# Fitting a nanobody to a helix-turn-helix regulator

A surface that mixes exposed backbone, hydrophobic side chains and positive charge poses a chemical problem: a binder must cover the nonpolar parts while finding partners for the polar ones. The target here was such a protein, a helix-turn-helix transcriptional regulator from Burkholderiaceae (possibly a single domain of it), and the binder was a nanobody. All structures and binding outcomes were computed, not measured.

Target sequence: MVTAASRCGLRPRKAAEFIGVGLSTFWRYTKTREDFPKGVPLARNVTVFFEDELRTWLNNQADKQRAVGA

Starting nanobody: QVQLVETGGGLVQAGGSLRLSCAASGSTSSTTYDGWFRQAPGKEREFVATIRRSDGKTYYADSVKGRFTISRDNGKNMVYLQMHSLKPEDTAIYYCAAITPDEYLPGVYDFYWGQGTQVTVSS

Backbone model:
Amino acid sequence: MVTAASRCGLRPRKAAEFIGVGLSTFWRYTKTREDFPKGVPLARNVTVFFEDELRTWLNNQADKQRAVGA
Amino acid sequence: QVQLVETGGGLVQAGGSLRLSCAASGSTSSTTYDGWFRQAPGKEREFVATIRRSDGKTYYADSVKGRFTISRDNGKNMVYLQMHSLKPEDTAIYYCAAITPDEYLPGVYDFYWGQGTQVTVSS
């Protein structure tokens, strides 16, 4: 019997909180940064963002800062 | 605990049809959406279709609208994806998902995935 893996989807306000920005900055990232995670529509007015994708994006940003400051 | 098993994948010629099935077992009473997602080699997992359990309303990715139909058999706890007019770009591993609001955190959904079934569409 295989246990299904769990993955968290965050509504935009929660996603913004997760990456430490305000909601307006969050939406700006979704529109202006090609590497920013894409939202997953569950319904017309219900969109979520995967927590693990947001975490990966944050780690990539940190790695870029470390490479620049070397 | 939710357990999902996809079946129905295979190799099919462009223009062909397949029907994917997803059997759900375990505790699914709090699930509010069922969904199908897919992941092609080298690409991110992408949304294909959802069905809301409360009213059966469906939502589709633009790339599959008119060709794919999601449905649910509530009595058997089965979710289906009927695929028609298949194209090579539909080639992917297809995952079904049970999408459940988090018990404690508003605005958080827990996604429970199956292991996936391969669909390969040859030109």
């Amino acid at each position: 019997m295989v246990t299904a893996a769990s993955r968290c989807g965050l509504r935009p306000r929660k996603a913004a909180e997760f990456i430490g920005v305000g909601l307006s900055t969050f939406w700006r990232y979704t529109k202006t940064r090609e590497d920013f995670p894409k939202g997953v529509p569950l319904a017309r007015n219900v969109t979520v963002f995967f927590e693990d994708e947001l975490r990966t994006w944050l780690n990539n940003q940190a790695d870029k800062q470390r490479a620049v400051g070397a | 605990q939710v357990q999902l098993v996809e079946t129905g994948g295979g190799l099919v010629q462009a223009g062909g049809s397949l029907r994917l099935s997803c059997a759900a077992s375990g505790s699914t009473s709090s699930t509010t959406y069922d969904g199908w997602f897919r992941q092609a080699p080298g690409k991110e997992r992408e949304f294909v279709a959802t069905i809301r359990r409360s009213d059966g309303k469906t939502y589709y990715a633009d790339s599959v609208k008119g060709r794919f139909t999601i449905s649910r058999d509530n009595g058997k706890n089965m979710v289906y994806l009927q695929m028609h007019s298949l194209k090579p770009e539909d080639t992917a591993i297809y995952y079904c998902a049970a999408i459940t609001p988090d018990e404690y955190l508003p605005g958080v959904y827990d996604f429970y995935w199956g292991q996936g079934t391969q669909v390969t569409v040859s030109s």

Residues are numbered sequentially along each chain, not by an antibody scheme. In the starting model, the binder's CDR3 loop paired its backbone with target R7, G9 and R11, while CDR1, CDR2 and framework residues met target V40 through R44. Every mutation was made in the binder, and each trial was compared with the reference, the best design up to that point.

## Trial 1: Y59D, I99L and G107F

Y59 in CDR2 lay against target P41, A43 and R44. In CDR3, I99 touched target L42, and G107 shared a backbone hydrogen bond with target R11.

For this variant, binding to the target probably deteriorated sharply. The complex could not be modeled reliably. Replacing an aromatic ring with a carboxylate may have disrupted nonpolar packing, but any of the three mutations could have been responsible.

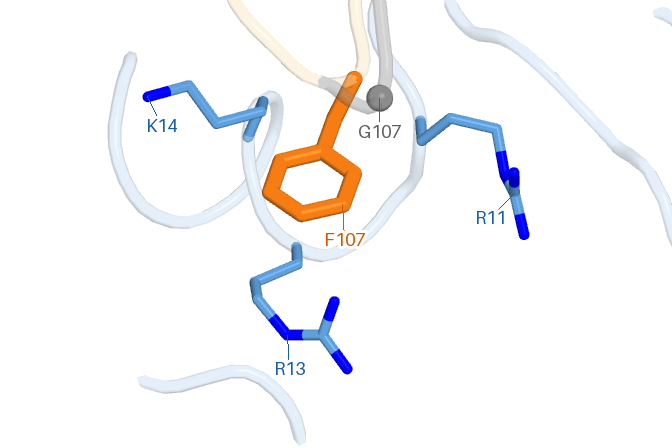
G107F beside target R11, R13 and K14, with the old side chain in gray, the new one in orange and target residues in blue. These views use one predicted model apiece and draw its polar contacts as dashes; a bond that most other predictions lack is treated as absent in the text.

## Trial 2: D102N

D102 in CDR3 had no persistent contact with the target, and the mutation exchanged its carboxylate for a neutral amide.

The D102N variant showed better predicted binding and became the reference. N102 made no lasting contact either, so the interface did not explain the gain. An effect on the loop's own conformation was one possibility.

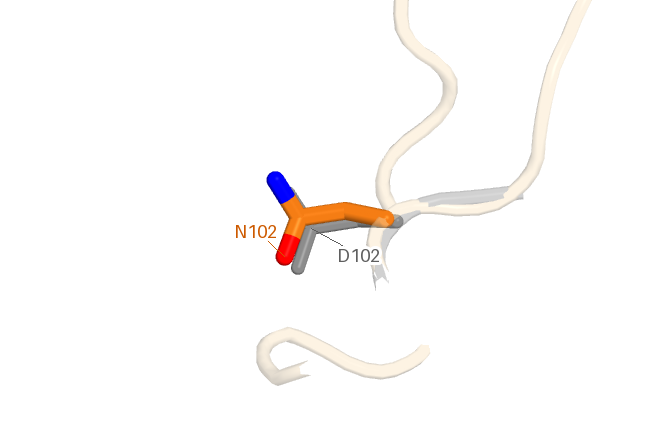
D102N, with no target residue near enough to be drawn.

## Trial 3: Y33H, D110S and F111S

Y33 in CDR1 rested on target L42. In CDR3, D110 grazed target R7 and C8, while F111 bonded to the R7 backbone and contacted R7, G9, L42, V48 and F50.

The predictions made this combination a loser by a wide margin. H33 stayed on L42 and bonded to its backbone, and S110 only brushed R7. S111 added a hydrogen bond to the R7 backbone but lost all of the ring's packing. Uncovering that hydrophobic patch was a likely cost, although it was not isolated here.

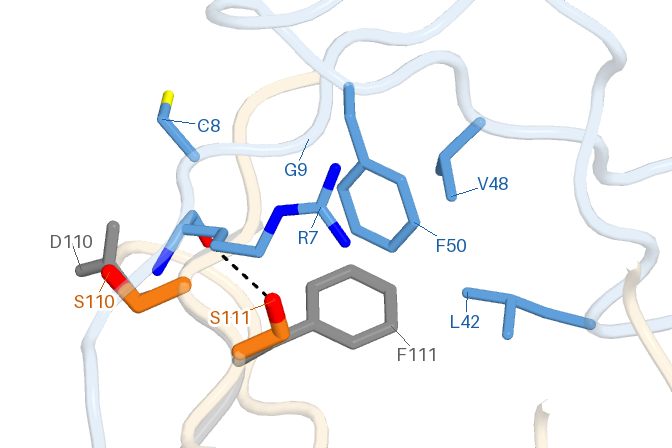
F111S and D110S with target R7, C8, G9, L42, V48 and F50.

## Trial 4: T100A, Y109G and F111H

All three positions lay in CDR3. T100 made no regular target contact, Y109 paired with the backbone of target G9 and touched R11, L42 and V48, and F111 covered the adjoining patch.

Binding probably weakened greatly, and no dependable binding geometry emerged. Removing one ring and making its neighbor more polar plausibly stripped away much of the loop's hydrophobic surface.

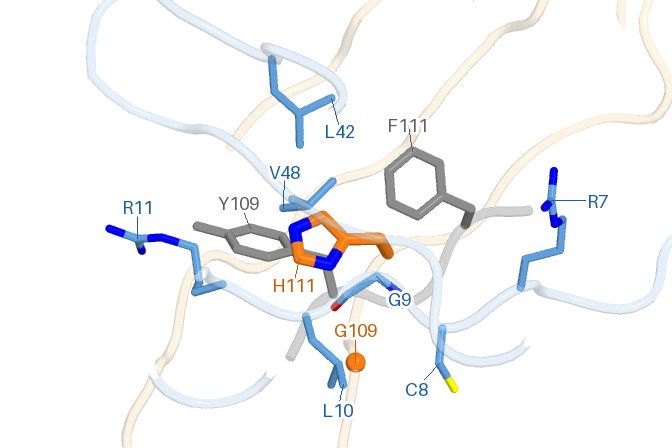
F111H and Y109G with target R7 through R11, L42 and V48.

## Trial 5: Y59S, G107W and Y109H

Y59 lay along target P41, A43 and R44, G107 bonded to the R11 backbone, and Y109 bridged R11, L42 and V48.

The variant showed much poorer predicted binding. S59 traded its packing for a hydrogen bond to the P41 backbone. W107 reached R11 and K14, while H109 kept its backbone bond but lost contact with the R11 side chain. The tryptophan's added surface apparently could not offset the loss of the two tyrosines, though the individual effects were unknown.

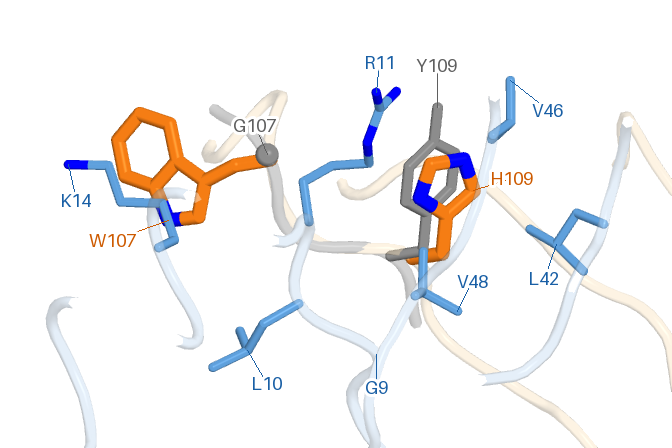
Y109H and G107W with target G9, L10, R11, K14, L42, V46 and V48.

## Trial 6: Y33N, S54G and G107D

Y33 touched target L42, S54 in CDR2 had no consistent target partner, and G107 met target R11 through backbone alone.

This combination was a predicted winner and became the reference, retaining D102N. N33 stayed against L42 and hydrogen-bonded to its backbone, while binder T50 lost its hold on that residue. G54 remained out of contact. D107 kept the backbone bond, lay against R11 and K14, and formed a salt bridge with R13. An acid suited this basic cluster, but credit belonged to the three mutations together.

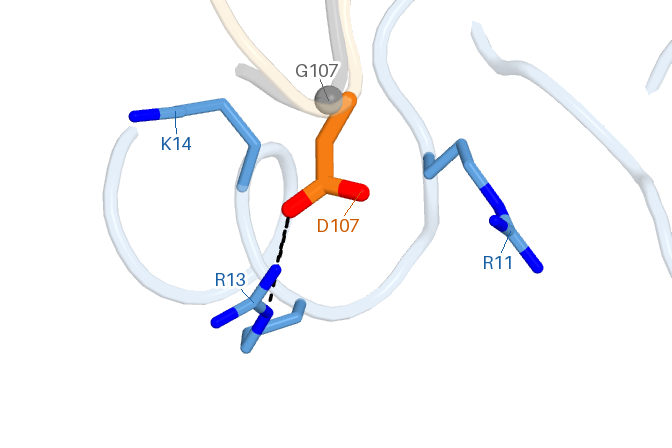
G107D with target R11, R13 and K14.

## Trial 7: K57R

K57 in CDR2 held its positive charge near another, that of target R44.

For the K57R variant, binding probably remained about the same, and the reference stood. R57 kept the charge but settled on no target residue, suggesting that this position contributed little.

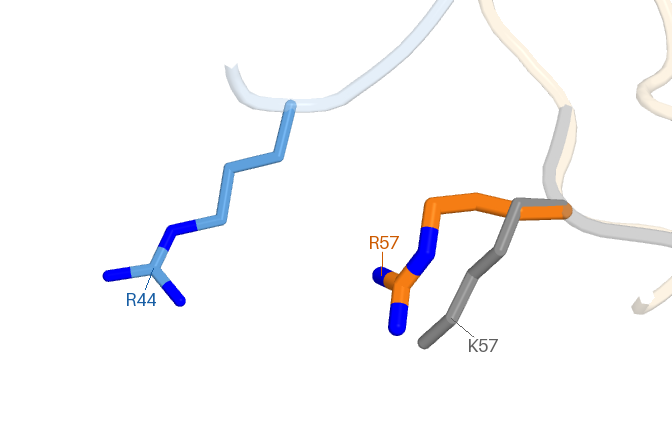
K57R with target R44.

## Trial 8: N33G, K57L and I99E

N33 and I99 both touched target L42, with N33 also bonding to its backbone. K57 sat near target R44.

The variant showed far poorer predicted binding, and its placement on the target was uncertain. Glycine removed one partner of L42 and glutamate made the other charged, which plausibly left the leucine poorly accommodated.

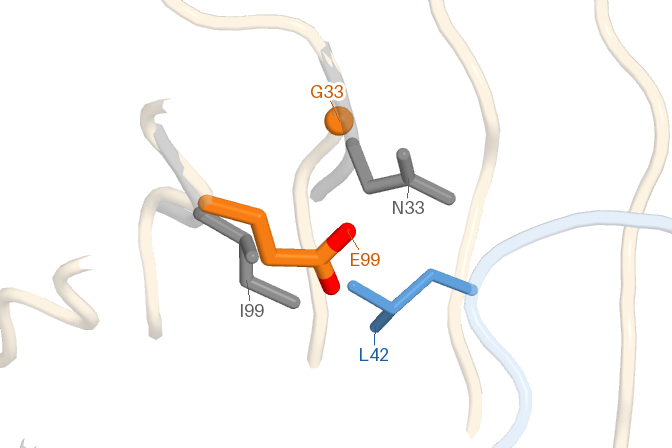
I99E and N33G with target L42.

## Trial 9: F111L

In the current reference, F111 bonded to the backbone of target R7, and its ring contacted R7, G9, V40, V48 and F50.

F111L was predicted to be a heavy loser. Leucine preserved the backbone bond but reached only R7 and F50. New contacts from binder V2 and L4 to target A4, and from binder W113 to target A5, did not compensate. Hydrophobicity alone seemed insufficient without the breadth of the ring.

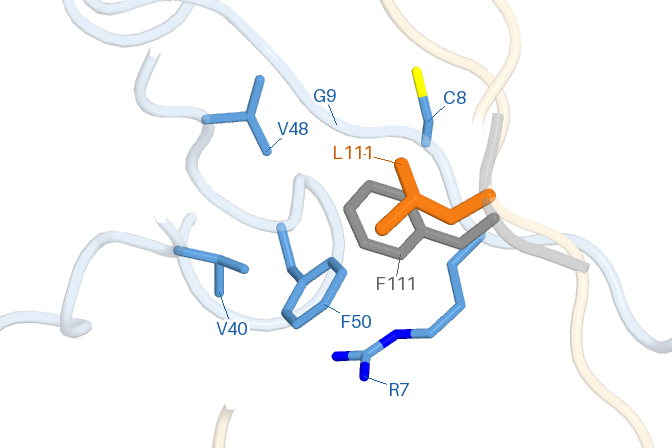
F111L with target R7, C8, G9, V40, V48 and F50.

## Trial 10: F111V

The same phenylalanine, spanning the patch from target R7 to F50, was replaced with a short, branched side chain.

Binding probably deteriorated severely. V111 retained the backbone bond but lay against only L42 and F50, and binder T50 took over from N33 at L42. Like leucine, valine appeared too small to cover the patch.

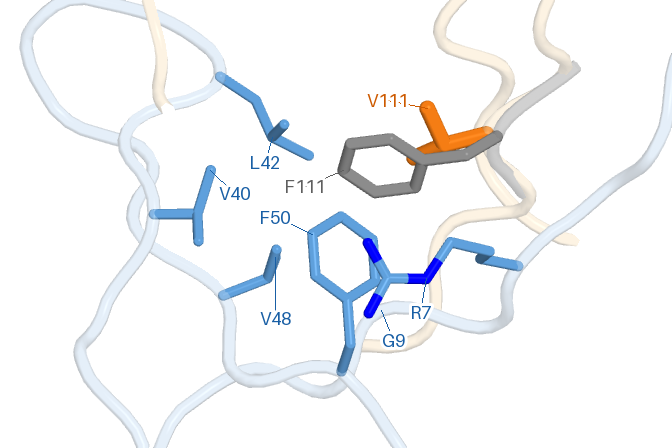
F111V with target R7, G9, V40, L42, V48 and F50.

## Trial 11: D107P

D107 bonded to the backbone of target R11, touched R11 and K14, and paired its charge with R13.

The D107P variant showed much weaker predicted binding. Proline kept the backbone bond but lost the salt bridge and the side-chain contacts. This supported a role for the aspartate, although proline's rigidity may have added a penalty of its own.

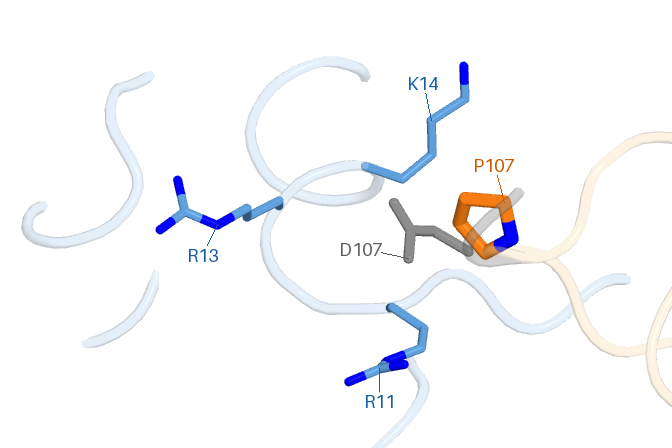
D107P with target R11, R13 and K14.

## Trial 12: I99F

I99 touched target L42, and the mutation put a larger hydrophobic group in its place.

The predictions marked I99F as a loser, again by a large margin. F99 still reached L42, as did binder T50 and F111, but N33 lost its contacts there and binder F37 left target F50. The ring probably crowded the space and displaced its neighbors.

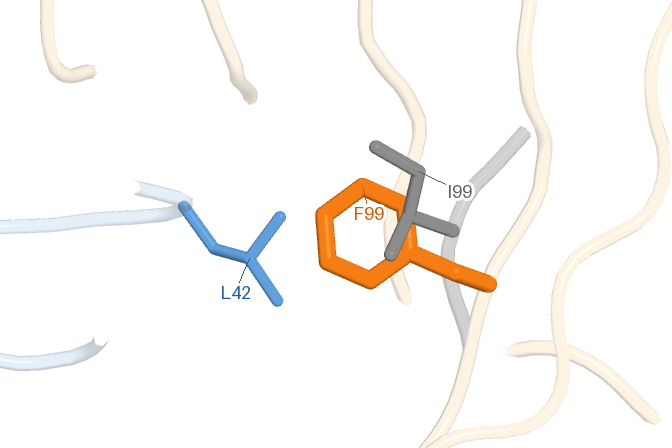
I99F with target L42.

## Trial 13: K57Q

This mutation removed the positive charge that K57 placed near target R44.

For the K57Q variant, binding probably persisted essentially unchanged, so the reference was kept. Q57 only skimmed R44. With lysine, arginine and glutamine performing alike, any repulsion here seemed minor.

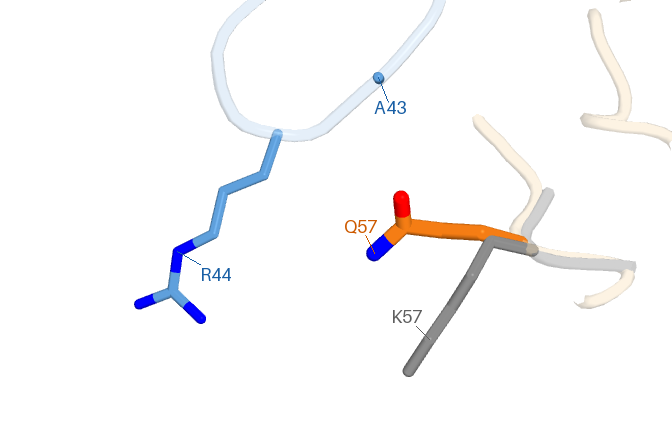
K57Q with target A43 and R44.

## Trial 14: F111Y

The F111 ring, which contacted target R7, G9, V40, V48 and F50, received a hydroxyl group.

The F111Y variant showed far poorer predicted binding. Tyrosine kept the backbone bond and every listed partner except V40, a small change for so large an effect. The hydroxyl may have been too bulky or too polar for this hydrophobic patch.

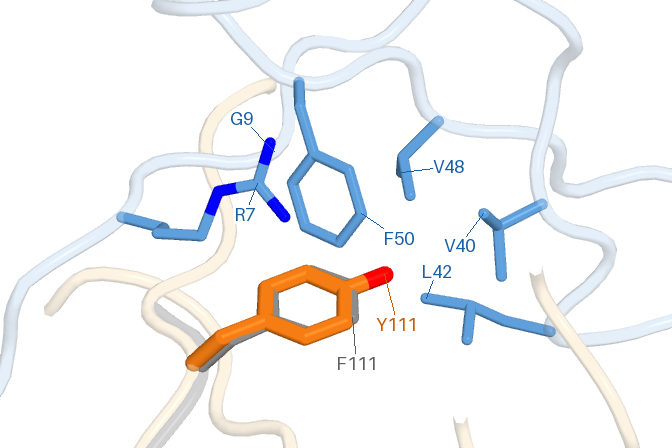
F111Y with target R7, G9, V40, L42, V48 and F50.

## Trial 15: T50F, Y59L and F111D

T50 in CDR2 lightly touched target P41 and L42. Y59 covered P41 through A43 and bonded to the R44 backbone, while F111 occupied its hydrophobic patch.

This combination was predicted to lose heavily, and it yielded no trustworthy complex. A carboxylate at position 111 would have been costly to bury, though the two CDR2 mutations could also have contributed.

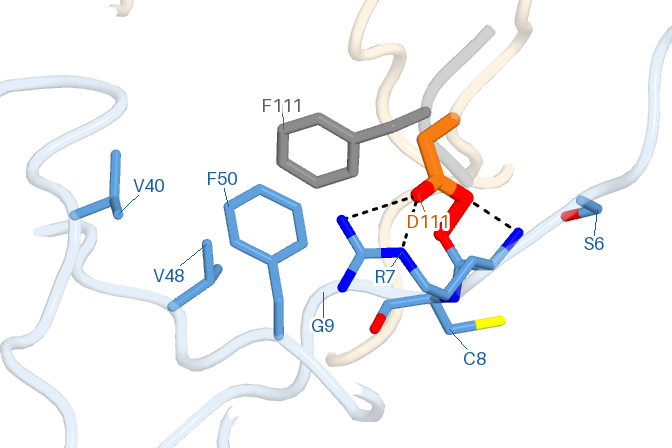
F111D with target S6 through G9, V40, V48 and F50.

## Trial 16: N33W, D107G and D110N

N33 touched target L42 and bonded to its backbone, D107 engaged R11, R13 and K14, and D110 brushed S6 through C8.

For this variant, binding probably deteriorated. W33 spread over L42, A43 and V46 but lost the hydrogen bond, G107 kept only its backbone bond, and N110 remained peripheral. The lost polar interactions may have outweighed the extra packing.

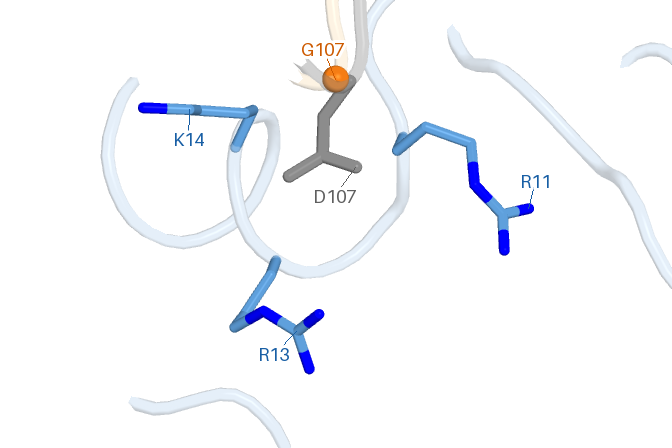
D107G with target R11, R13 and K14.

## The final design

The best design came from trial 6 and carried Y33N, S54G, D102N and G107D. It was predicted to bind better than the starting nanobody, with a confidently modeled interface.

Final nanobody: QVQLVETGGGLVQAGGSLRLSCAASGSTSSTTNDGWFRQAPGKEREFVATIRRGDGKTYYADSVKGRFTISRDNGKNMVYLQMHSLKPEDTAIYYCAAITPNEYLPDVYDFYWGQGTQVTVSS

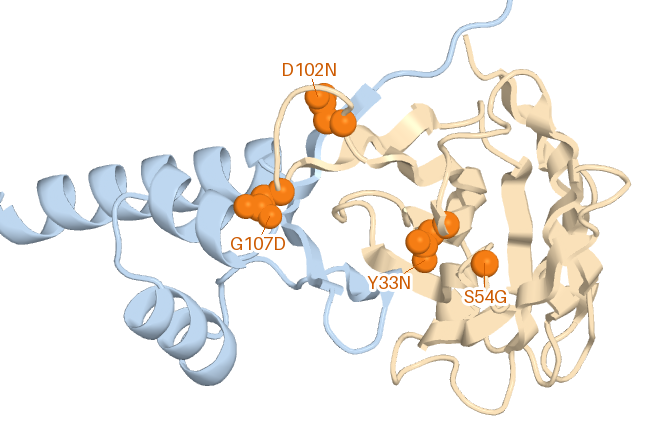
The final complex, with the target in pale blue, the binder in pale orange and side chains that differ from the start as orange spheres.

## What this target wants from a binder

The predictions favored a CDR3 that paired backbone at binder positions 111, 109 and 107 with target R7, G9 and R11. Those bonds survived in several much poorer variants, so the side chains also mattered. Position 111 called for phenylalanine over target V40, V48 and F50, as leucine, valine and even tyrosine fared far worse. At position 107, aspartate was favored beside target R11, R13 and K14, and proline was not.

Around target L42, the models preferred isoleucine to the bulkier phenylalanine at binder position 99 and accommodated a hydrogen-bonding asparagine at 33. Binder Y59 and Y109 made broad contacts and seemed worth keeping, although neither was mutated alone. Framework F37, F47 and W113 supplied further aromatic packing that went untested. Position 57 tolerated lysine, arginine or glutamine, and asparagine was favored over aspartate at 102 for reasons the contacts did not reveal.

Overall, the predictions favored complementing the target's basic cluster with an acid while avoiding smaller, bulkier or more polar replacements in the hydrophobic center.